The binder covers a patch of helices and cysteine-rich loops on a bacterial ferredoxin family protein. An exposed phenylalanine and nearby prolines offer nonpolar surface there, bordered by acidic and basic side chains.

Target sequence: MSGGYYMGIPRERIPWAPTVRQEVCSGCQSCVETCPNDVLAFDEQKSHAIVVKPLVCVVLCDKCAQFCPEDAIIFPDRIEFRKQLLQLARDSRQTPSPA

Starting antibody Fv: VH: QVQLPESGPRLVKPSETLSLTCSVSGESVNIKNHLWTWIRQHPGKGLEWIGNIYRRGSADYSPSLKTRLTISIDTSKNQFYLRLNSATAADTAVYYCARGRIGRIGSGYLFVGMDVWGQGTTVTVSS VL: DIVMTQSPLSLPVTPGEPASISCRSSQSLLIKSGRSLLDWYLQKPGQSPQLLIYLGSNRASGVPDRFSGSGSGTYFTLKISRVEAEDVGVYYCMQDLYILDTFGQGTKVEIK

In silico complex, binder last:
């Protein structure tokens, strides 16, 4: 059964998602509004953003960080992550799934 | 007043790289809440978004062009650039640069349009 | 990809009369705050495009109040309450659902 794939890699094996620095988040909700895939939600009790659906984050997308006025949203470095993706793609080809 | 003149060669041969510069005056390209955008318009046709770049170099590209497309920014020169490899006659168009803004709307920040445009430059791809 | 469809594609007008242009998107542009991510632009003959309306209904700076935007989700309307000769040109709607921008095909407004 085909799940989400990127470069032949199952999406769940790709660690691309935002991280929220909760201590600097102002609670403006720009990131929640910006993401069409609902990767982030607002925690009403703590008044900051939280990541709720990391696996639907588009690989290499960082728009929510760009719209964050406090720079509270962190992604892996795109250049370094692309190298990681190439390694993951090689490992997927060299390690056939036994199940 | 913010101005965004486009510049570059007006004639490009097929298979060569189409290269354009947007020179920003009246403000810094290193402003967080701006998107620096390229748009084109084929002869007699409508507007086509090409892509945008943020001040720190993160760029978004039109899917139809992204395999050939690079957008870059140089904050020290206050410029951003378009490079489109392997040009064909289908790339003949007027090319615009534009400033998009991320504005405060209520408590959040949202895209509030492309409010400053360059005058456009015509690029012809022909032998 | 989000497809933006404008209607009509050609709109002959008489100065002093109202005009209306519609724009339909292939998917909802509505965000959680109740706003829709839709802009309207005007390109007058021989000129660069200019922003008229953002977020569905907000007039850009310097845009006369005879221009108004309405609609939500998938269907939007730009209205000109009393057309003036300077309003001729091609009107474009544009969606900005976060990452990729898409223009409609344009509506040419011209004097009868």
């Amino acid at each position: 059964m085909s799940g989400g794939y990127y470069m032949g890699i199952p999406r769940e094996r790709i660690p691309w998602a935002p991280t929220v620095r909760q201590e600097v988040c102002s609670g403006c909700q720009s990131c929640v509004e910006t993401c069409p895939n609902d990767v982030l939600a607002f925690d009403e009790q703590k008044s900051h953003a939280i990541v709720v659906k990391p696996l639907v984050c588009v690989v290499l997308c960082d728009k929510c960080a760009q719209f964050c006025p406090e720079d509270a949203i962190i992604f892996p470095d795109r250049i370094e992550f692309r190298k990681q993706l190439l390694q993951l793609a090689r490992d997927s080809r060299q390690t056939p799934s036994p199940a | 007043q913010v101005q965004l003149p486009e510049s570059g060669p007006r004639l490009v041969k097929p298979s060569e790289t189409l290269s354009l510069t947007c020179s920003v005056s009246g403000e810094s390209v290193n402003i967080k809440n701006h998107l620096w955008t390229w748009i084109r318009q084929h002869p007699g046709k409508g507007l086509e978004w090409i892509g945008n770049i943020y001040r720190r170099g993160s760029a978004d590209y039109s899917p139809s062009l992204k395999t050939r497309l690079t957008i870059s920014i140089d904050t020290s020169k206050n410029q951003f650039y378009l490079r489109l490899n392997s040009a064909t006659a289908a790339d003949t168009a007027v090319y615009y640069c534009a400033r998009g803004r991320i504005g405060r709307i209520g408590s959040g920040y949202l895209f509030v349009g492309m409010d400053v445009w360059g005058q456009g430059t015509t690029v012809t791809v022909s032998s | 990809d989000i497809v933006m469809t404008q209607s009509p594609l050609s709109l002959p007008v008489t100065p002093g009369e109202p005009a209306s242009i519609s724009c339909r998107s292939s998917q909802s542009l509505l965000i959680k705050s109740g706003r829709s991510l839709l802009d309207w632009y005007l390109q007058k003959p021989g000129q660069s495009p200019q922003l008229l309306i953002y977020l569905g209904s907000n007039r850009a700076s310097g845009v006369p109040d005879r221009f108004s935007g309405s609609g939500s989700g998938t269907y939007f309307t730009l209205k000109i309450s009393r057309v003036e000769a300077e309003d001729v040109g091609v009107y474009y709607c544009m969606q900005d659902l976060y990452i990729l921008d898409t223009f409609g095909q344009g509506t040419k407004v011209e004097i009868k």

Residues are numbered sequentially along each chain, not by an antibody scheme. Binder residues are labelled heavy or light, and all others belong to the target. Every structure and every effect on binding described here is computed, not measured.

At the start, heavy Y54, I102 and F111 gather around target F67. Heavy K32 and Y109 lie against P69, and light Y98 against P36. Salt bridges join heavy K32 to D71 and light K32 to D38. Each round edits the best design so far, called the template.

## Round 1: heavy 59 and light 99

Heavy A59Y with light I99N comes out ahead in the prediction. In CDR-L3, the isoleucine rests on target C61, whereas the asparagine's polar amide hydrogen-bonds to T34. In CDR-H2, the alanine grazes R78 and the tyrosine finds no lasting partner. The pose shifts, bringing heavy Y54 against K63 and breaking light K32's salt bridge, so the gain cannot be assigned to either edit. Both enter the template.

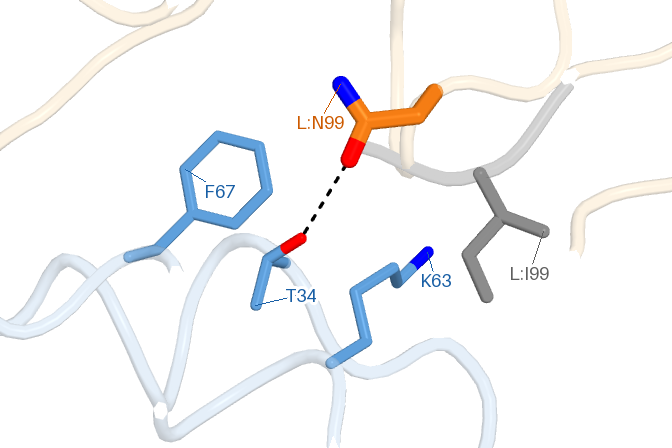
Light I99N near target T34, K63 and F67, with the old binder laid onto the new pose, the old side chain gray, the new one orange and target residues blue. In every panel, a dashed line is a polar contact in that particular model; the text counts only contacts that most of the models share.

## Round 2: heavy 107 and light 99

Heavy S107G with light N99M leaves predicted affinity about the same. The methionine trades the hydrogen bond to T34 for nonpolar contact with F67, which may be an even exchange. In CDR-H3, serine and glycine alike only skim S26, C28 and P69. The template is unchanged.

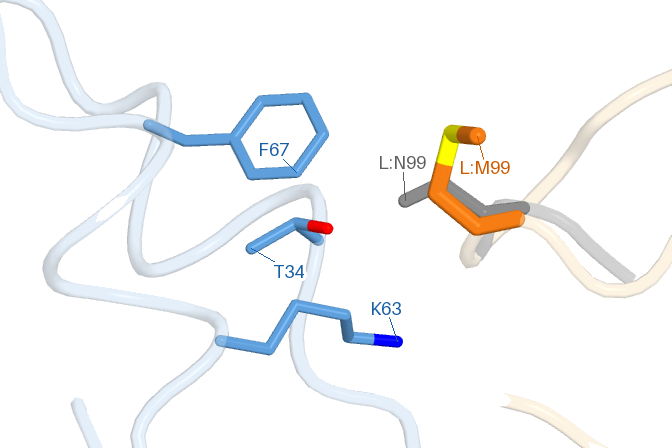
Light N99M beside target T34, K63 and F67.

## Round 3: heavy 54 and light 33

Heavy Y54M with light S33N is far inferior by the score. The template's tyrosine lies against K63, Q66 and F67, while the serine in CDR-L1 hardly reaches E33. The variant cannot be placed reliably on the target, so its contacts are unknown. Replacing a broad, rigid ring with a flexible chain is the likelier cause, though the pair cannot be separated.

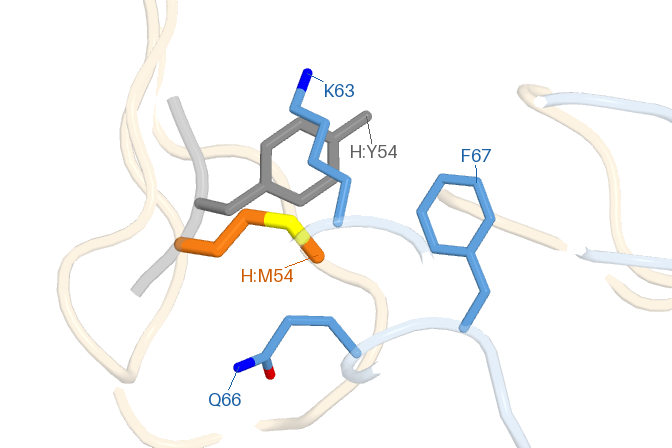
Heavy Y54M with target K63, Q66 and F67.

## Round 4: light 56 and 96

Light G56A with light D96N is expected to enhance affinity. Position 56, in CDR-L2, stays clear of the target with either residue. At 96, in CDR-L3, the aspartate has no stable contact, but the asparagine hydrogen-bonds to K63 through its backbone.

The pose shifts too: heavy K32 returns to P69, heavy Y54 leaves K63, and the backbone of heavy Y59 bonds to R78. Removing a charge may help the loop settle, although the alanine could also contribute. Both edits join the template.

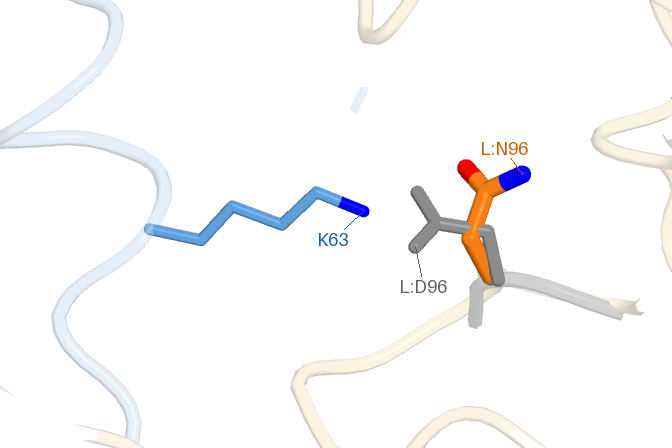
Light D96N and target K63, with the old binder laid onto the new pose.

## Round 5: heavy 59 and 102

With heavy Y59E and heavy I102N, predicted affinity is much lower. The glutamate only brushes R78, losing the backbone hydrogen bond despite its complementary charge. The asparagine in CDR-H3 still touches F67, but an amide is probably a poorer partner for that ring than isoleucine. In the shifted pose, heavy F111 also leaves F67. Neither edit is kept.

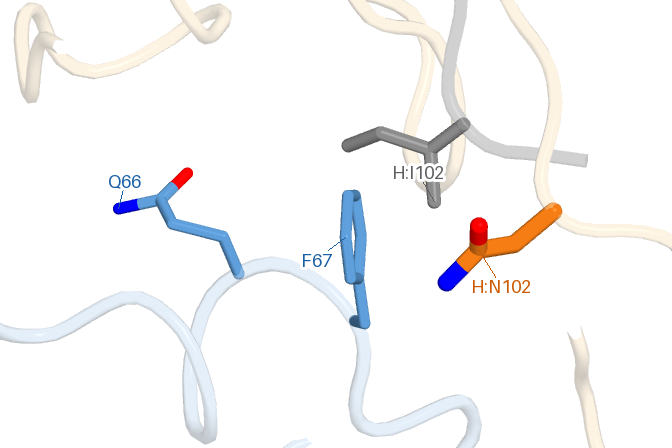
Heavy I102N next to target Q66 and F67.

## Round 6: heavy 32 and light 99

Heavy K32M with light N99I falls far behind in the prediction. The lysine in CDR-H1 lies along P69, hydrogen-bonds to the backbone of C68 and pairs with D71. Methionine preserves only the P69 contact, and heavy R55 takes up D71.

Light N99, which in this template rests on C61, gives way to an isoleucine touching both C61 and V58, while light Y98 loses N37. The missing lysine charge is a plausible cause, but not an isolated one.

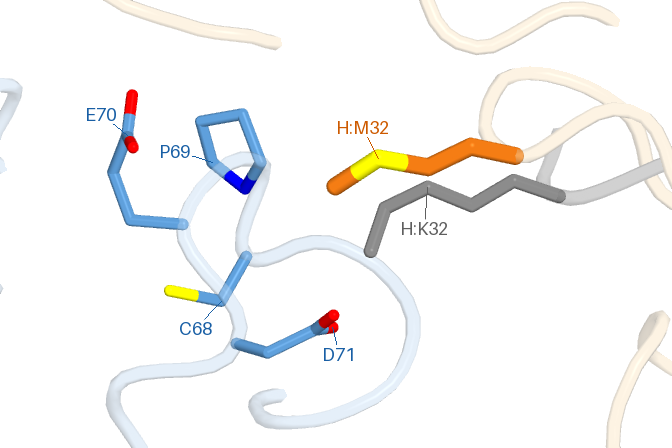
Heavy K32M alongside target C68, P69, E70 and D71.

## Round 7: light 97

Light L97Y alone is expected to reduce affinity sharply. The leucine in CDR-L3 sits against P36, a good nonpolar match, while the tyrosine holds no consistent contact. The pose moves, separating heavy K32 from P69 and heavy S58 and Y59 from their hydrogen bonds to R78. The larger ring probably does not fit where leucine does.

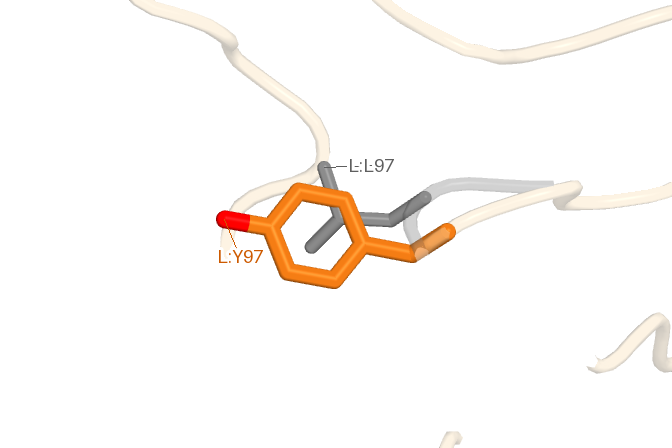
Light L97Y, with the old binder laid onto the new pose and no target residue close enough to draw.

## Round 8: heavy 54 and 111

The pairing of heavy Y54N and heavy F111S is far inferior by the score. Both original rings press on F67, and the tyrosine also covers Q66. The asparagine scarcely meets Q66, and the serine in CDR-H3 scarcely meets F67. Heavy D60 gains polar contacts with Q66 and R78, but these apparently cannot make up for uncovering the phenylalanine.

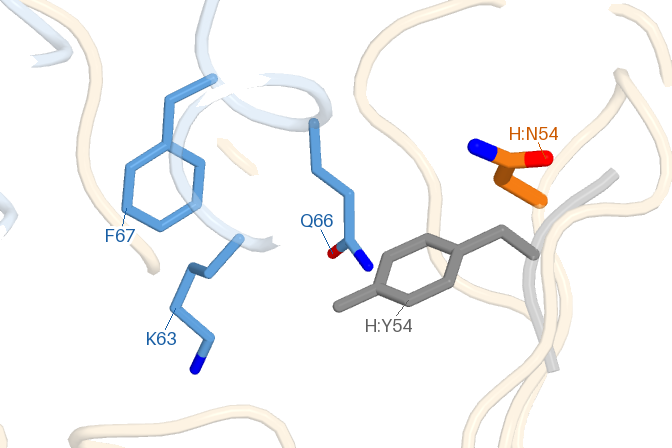
Heavy Y54N near target K63, Q66 and F67.

## Round 9: heavy 60 and 111

Heavy D60Y with heavy F111N comes out far behind in the prediction. The aspartate in CDR-H2 sits near the like-charged D62. Tyrosine removes that repulsion, lies against L60, C61 and Q66, and hydrogen-bonds to D62 and the backbone of K63.

The asparagine at 111 still reaches F67, but without an aromatic face, and the heavy K32 salt bridge to D71 is lost. A cost at 111 may mask a benefit at 60, but more contacts alone do not establish one.

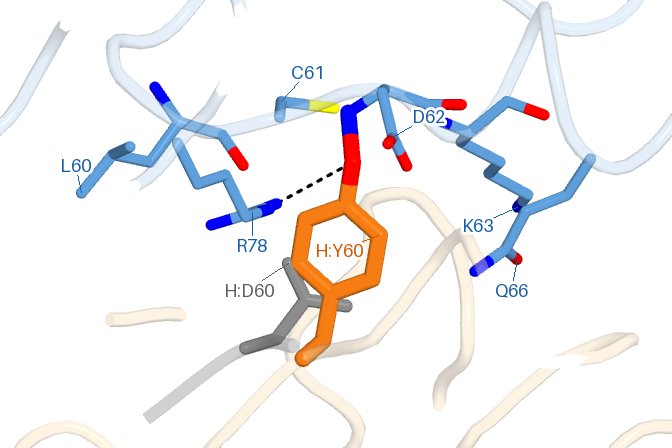
Heavy D60Y among target L60, C61, D62, K63, Q66 and R78.

## Round 10: heavy 59 and 108

Predicted affinity is far lower for heavy Y59A with heavy G108P. The alanine loses the backbone bond to R78, and neighboring heavy S58 loses its bond to R78 as well. In CDR-H3, the glycine just skirts S30, whereas the proline presses against E33. Proline restricts the backbone and cannot donate a hydrogen bond to that carboxylate, so either edit could be costly.

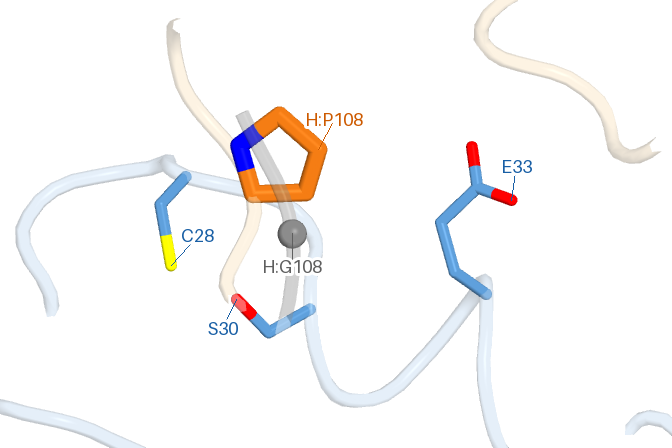
Heavy G108P with target C28, S30 and E33.

## Round 11: light 37

Light L37V comes out behind in the prediction. The leucine in CDR-L1 has only a glancing contact with K63, and the shorter valine has none that persists. Light Y98 also stops resting on target N37. These small differences explain little, though the leucine may support the neighboring loop.

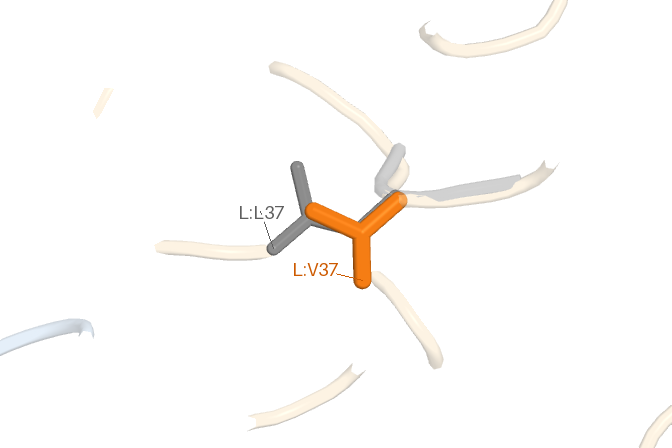
Light L37V, with the old binder laid onto the new pose and no target residue within drawing range.

## Round 12: heavy 54 and light 32

Heavy Y54H with light K32W is expected to reduce affinity greatly. In the template, the tyrosine covers Q66 and F67, while the CDR-L1 lysine lies along E33, bonds to it backbone to backbone and forms a salt bridge with D38. The variant yields no trustworthy pose. A bulky, neutral tryptophan seems ill suited to this acidic edge, and histidine offers a smaller, more polar ring than tyrosine.

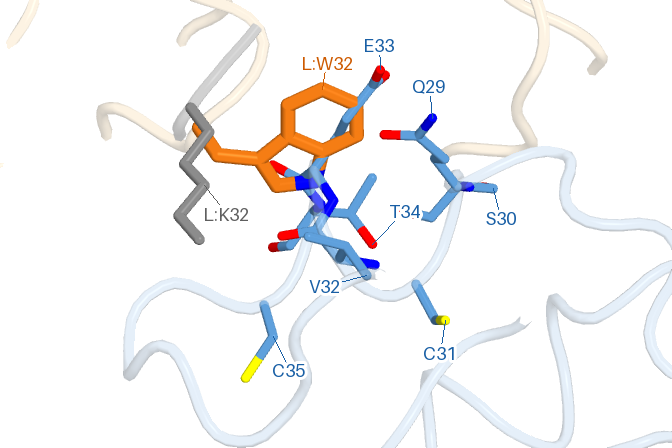
Light K32W by the target stretch from Q29 to C35, including E33, with the variant laid onto the earlier design's pose.

## Round 13: heavy 54 and 102

Heavy W in place of tyrosine (Y54W), together with heavy I102S, ends far behind in the prediction. The tryptophan keeps Q66 but loses F67, and the serine touches F67 with much less nonpolar surface than isoleucine. New salt bridges elsewhere, from heavy R55 to D71 and light R35 to E33, do not rescue the design. Poorer coverage of F67 is again a reasonable inference.

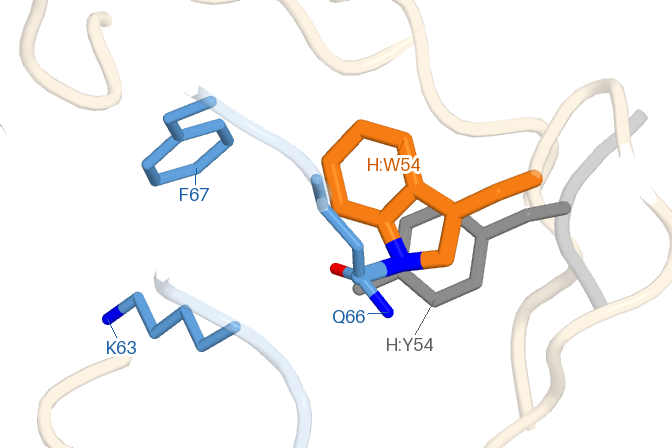
Heavy Y54W beside target K63, Q66 and F67.

## Round 14: heavy 59 and light 96

Heavy Y59A with light N96D, which restores the starting residues at both positions, is inferior by the score. The backbone hydrogen bonds from heavy 59 to R78 and from light 96 to K63 both disappear as the pose shifts. Since these bonds use main-chain atoms, the tyrosine and asparagine probably act by positioning their loops. Both stay in the template.

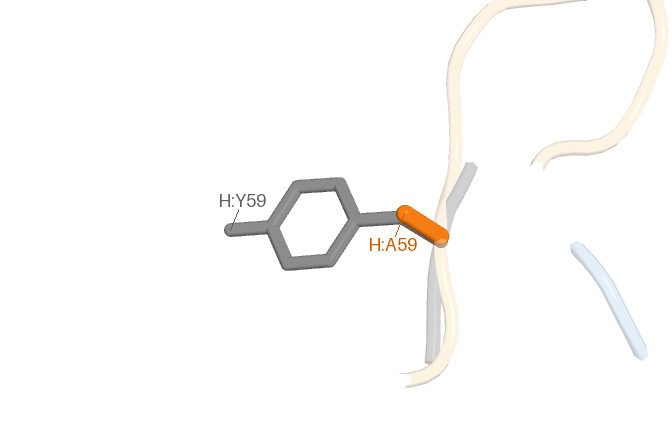
Heavy Y59A, with the old binder laid onto the new pose and no target residue near enough to show.

## Round 15: heavy 108

With heavy G108N, predicted affinity is higher. Where glycine barely reaches S30, the asparagine hydrogen-bonds to E33 and settles against T34. Unlike the proline of round 10, it brings a hydrogen-bond donor to the glutamate, which plausibly explains the gain from this lone edit. It enters the template.

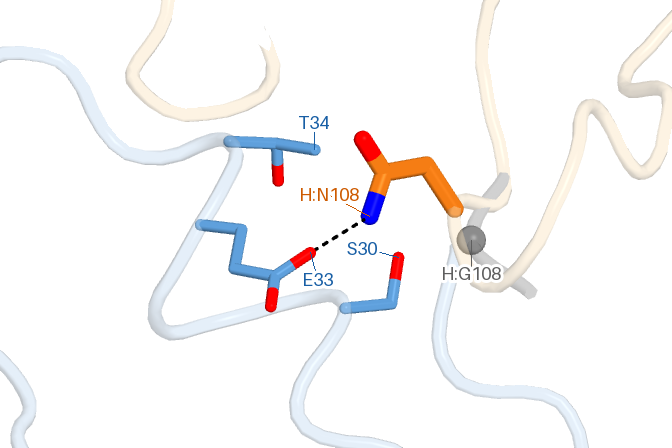
Heavy G108N with target S30, E33 and T34.

## What this target wants from a binder

The best design carries heavy A59Y and G108N with light G56A, D96N and I99N. It comes out far ahead of the start in the prediction, with a confidently modelled interface.

Final design: VH: QVQLPESGPRLVKPSETLSLTCSVSGESVNIKNHLWTWIRQHPGKGLEWIGNIYRRGSYDYSPSLKTRLTISIDTSKNQFYLRLNSATAADTAVYYCARGRIGRIGSNYLFVGMDVWGQGTTVTVSS VL: DIVMTQSPLSLPVTPGEPASISCRSSQSLLIKSGRSLLDWYLQKPGQSPQLLIYLASNRASGVPDRFSGSGSGTYFTLKISRVEAEDVGVYYCMQNLYNLDTFGQGTKVEIK

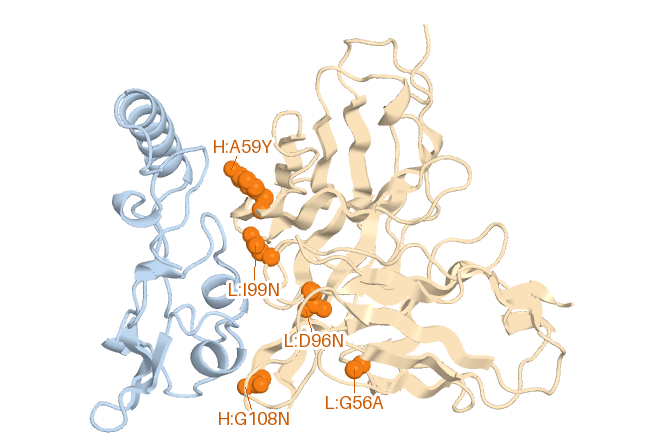
The whole final complex, with the target pale blue, the binder pale orange and side chains that differ from the start as orange spheres.

The predictions favor aromatic and nonpolar cover for target F67, supplied by heavy Y54, I102 and F111. Every variant that changes one of them falls far behind, though always with a second edit. The target's prolines suit similar chemistry: heavy Y109 on P69, and light L97 and Y98 on P36.

At the acidic edges, the predictions favor heavy K32 facing D71, light K32 facing D38 and an asparagine at heavy 108 to bond with E33. Heavy Y59 and light N96 accompany backbone bonds to R78 and K63, while light 99 appears to tolerate methionine as well as asparagine.

They disfavor small or polar replacements around F67, removal of either lysine, tyrosine at light 97 and valine at light 37. Heavy D60 remains close to the like-charged D62, and whether changing it alone would help is untested.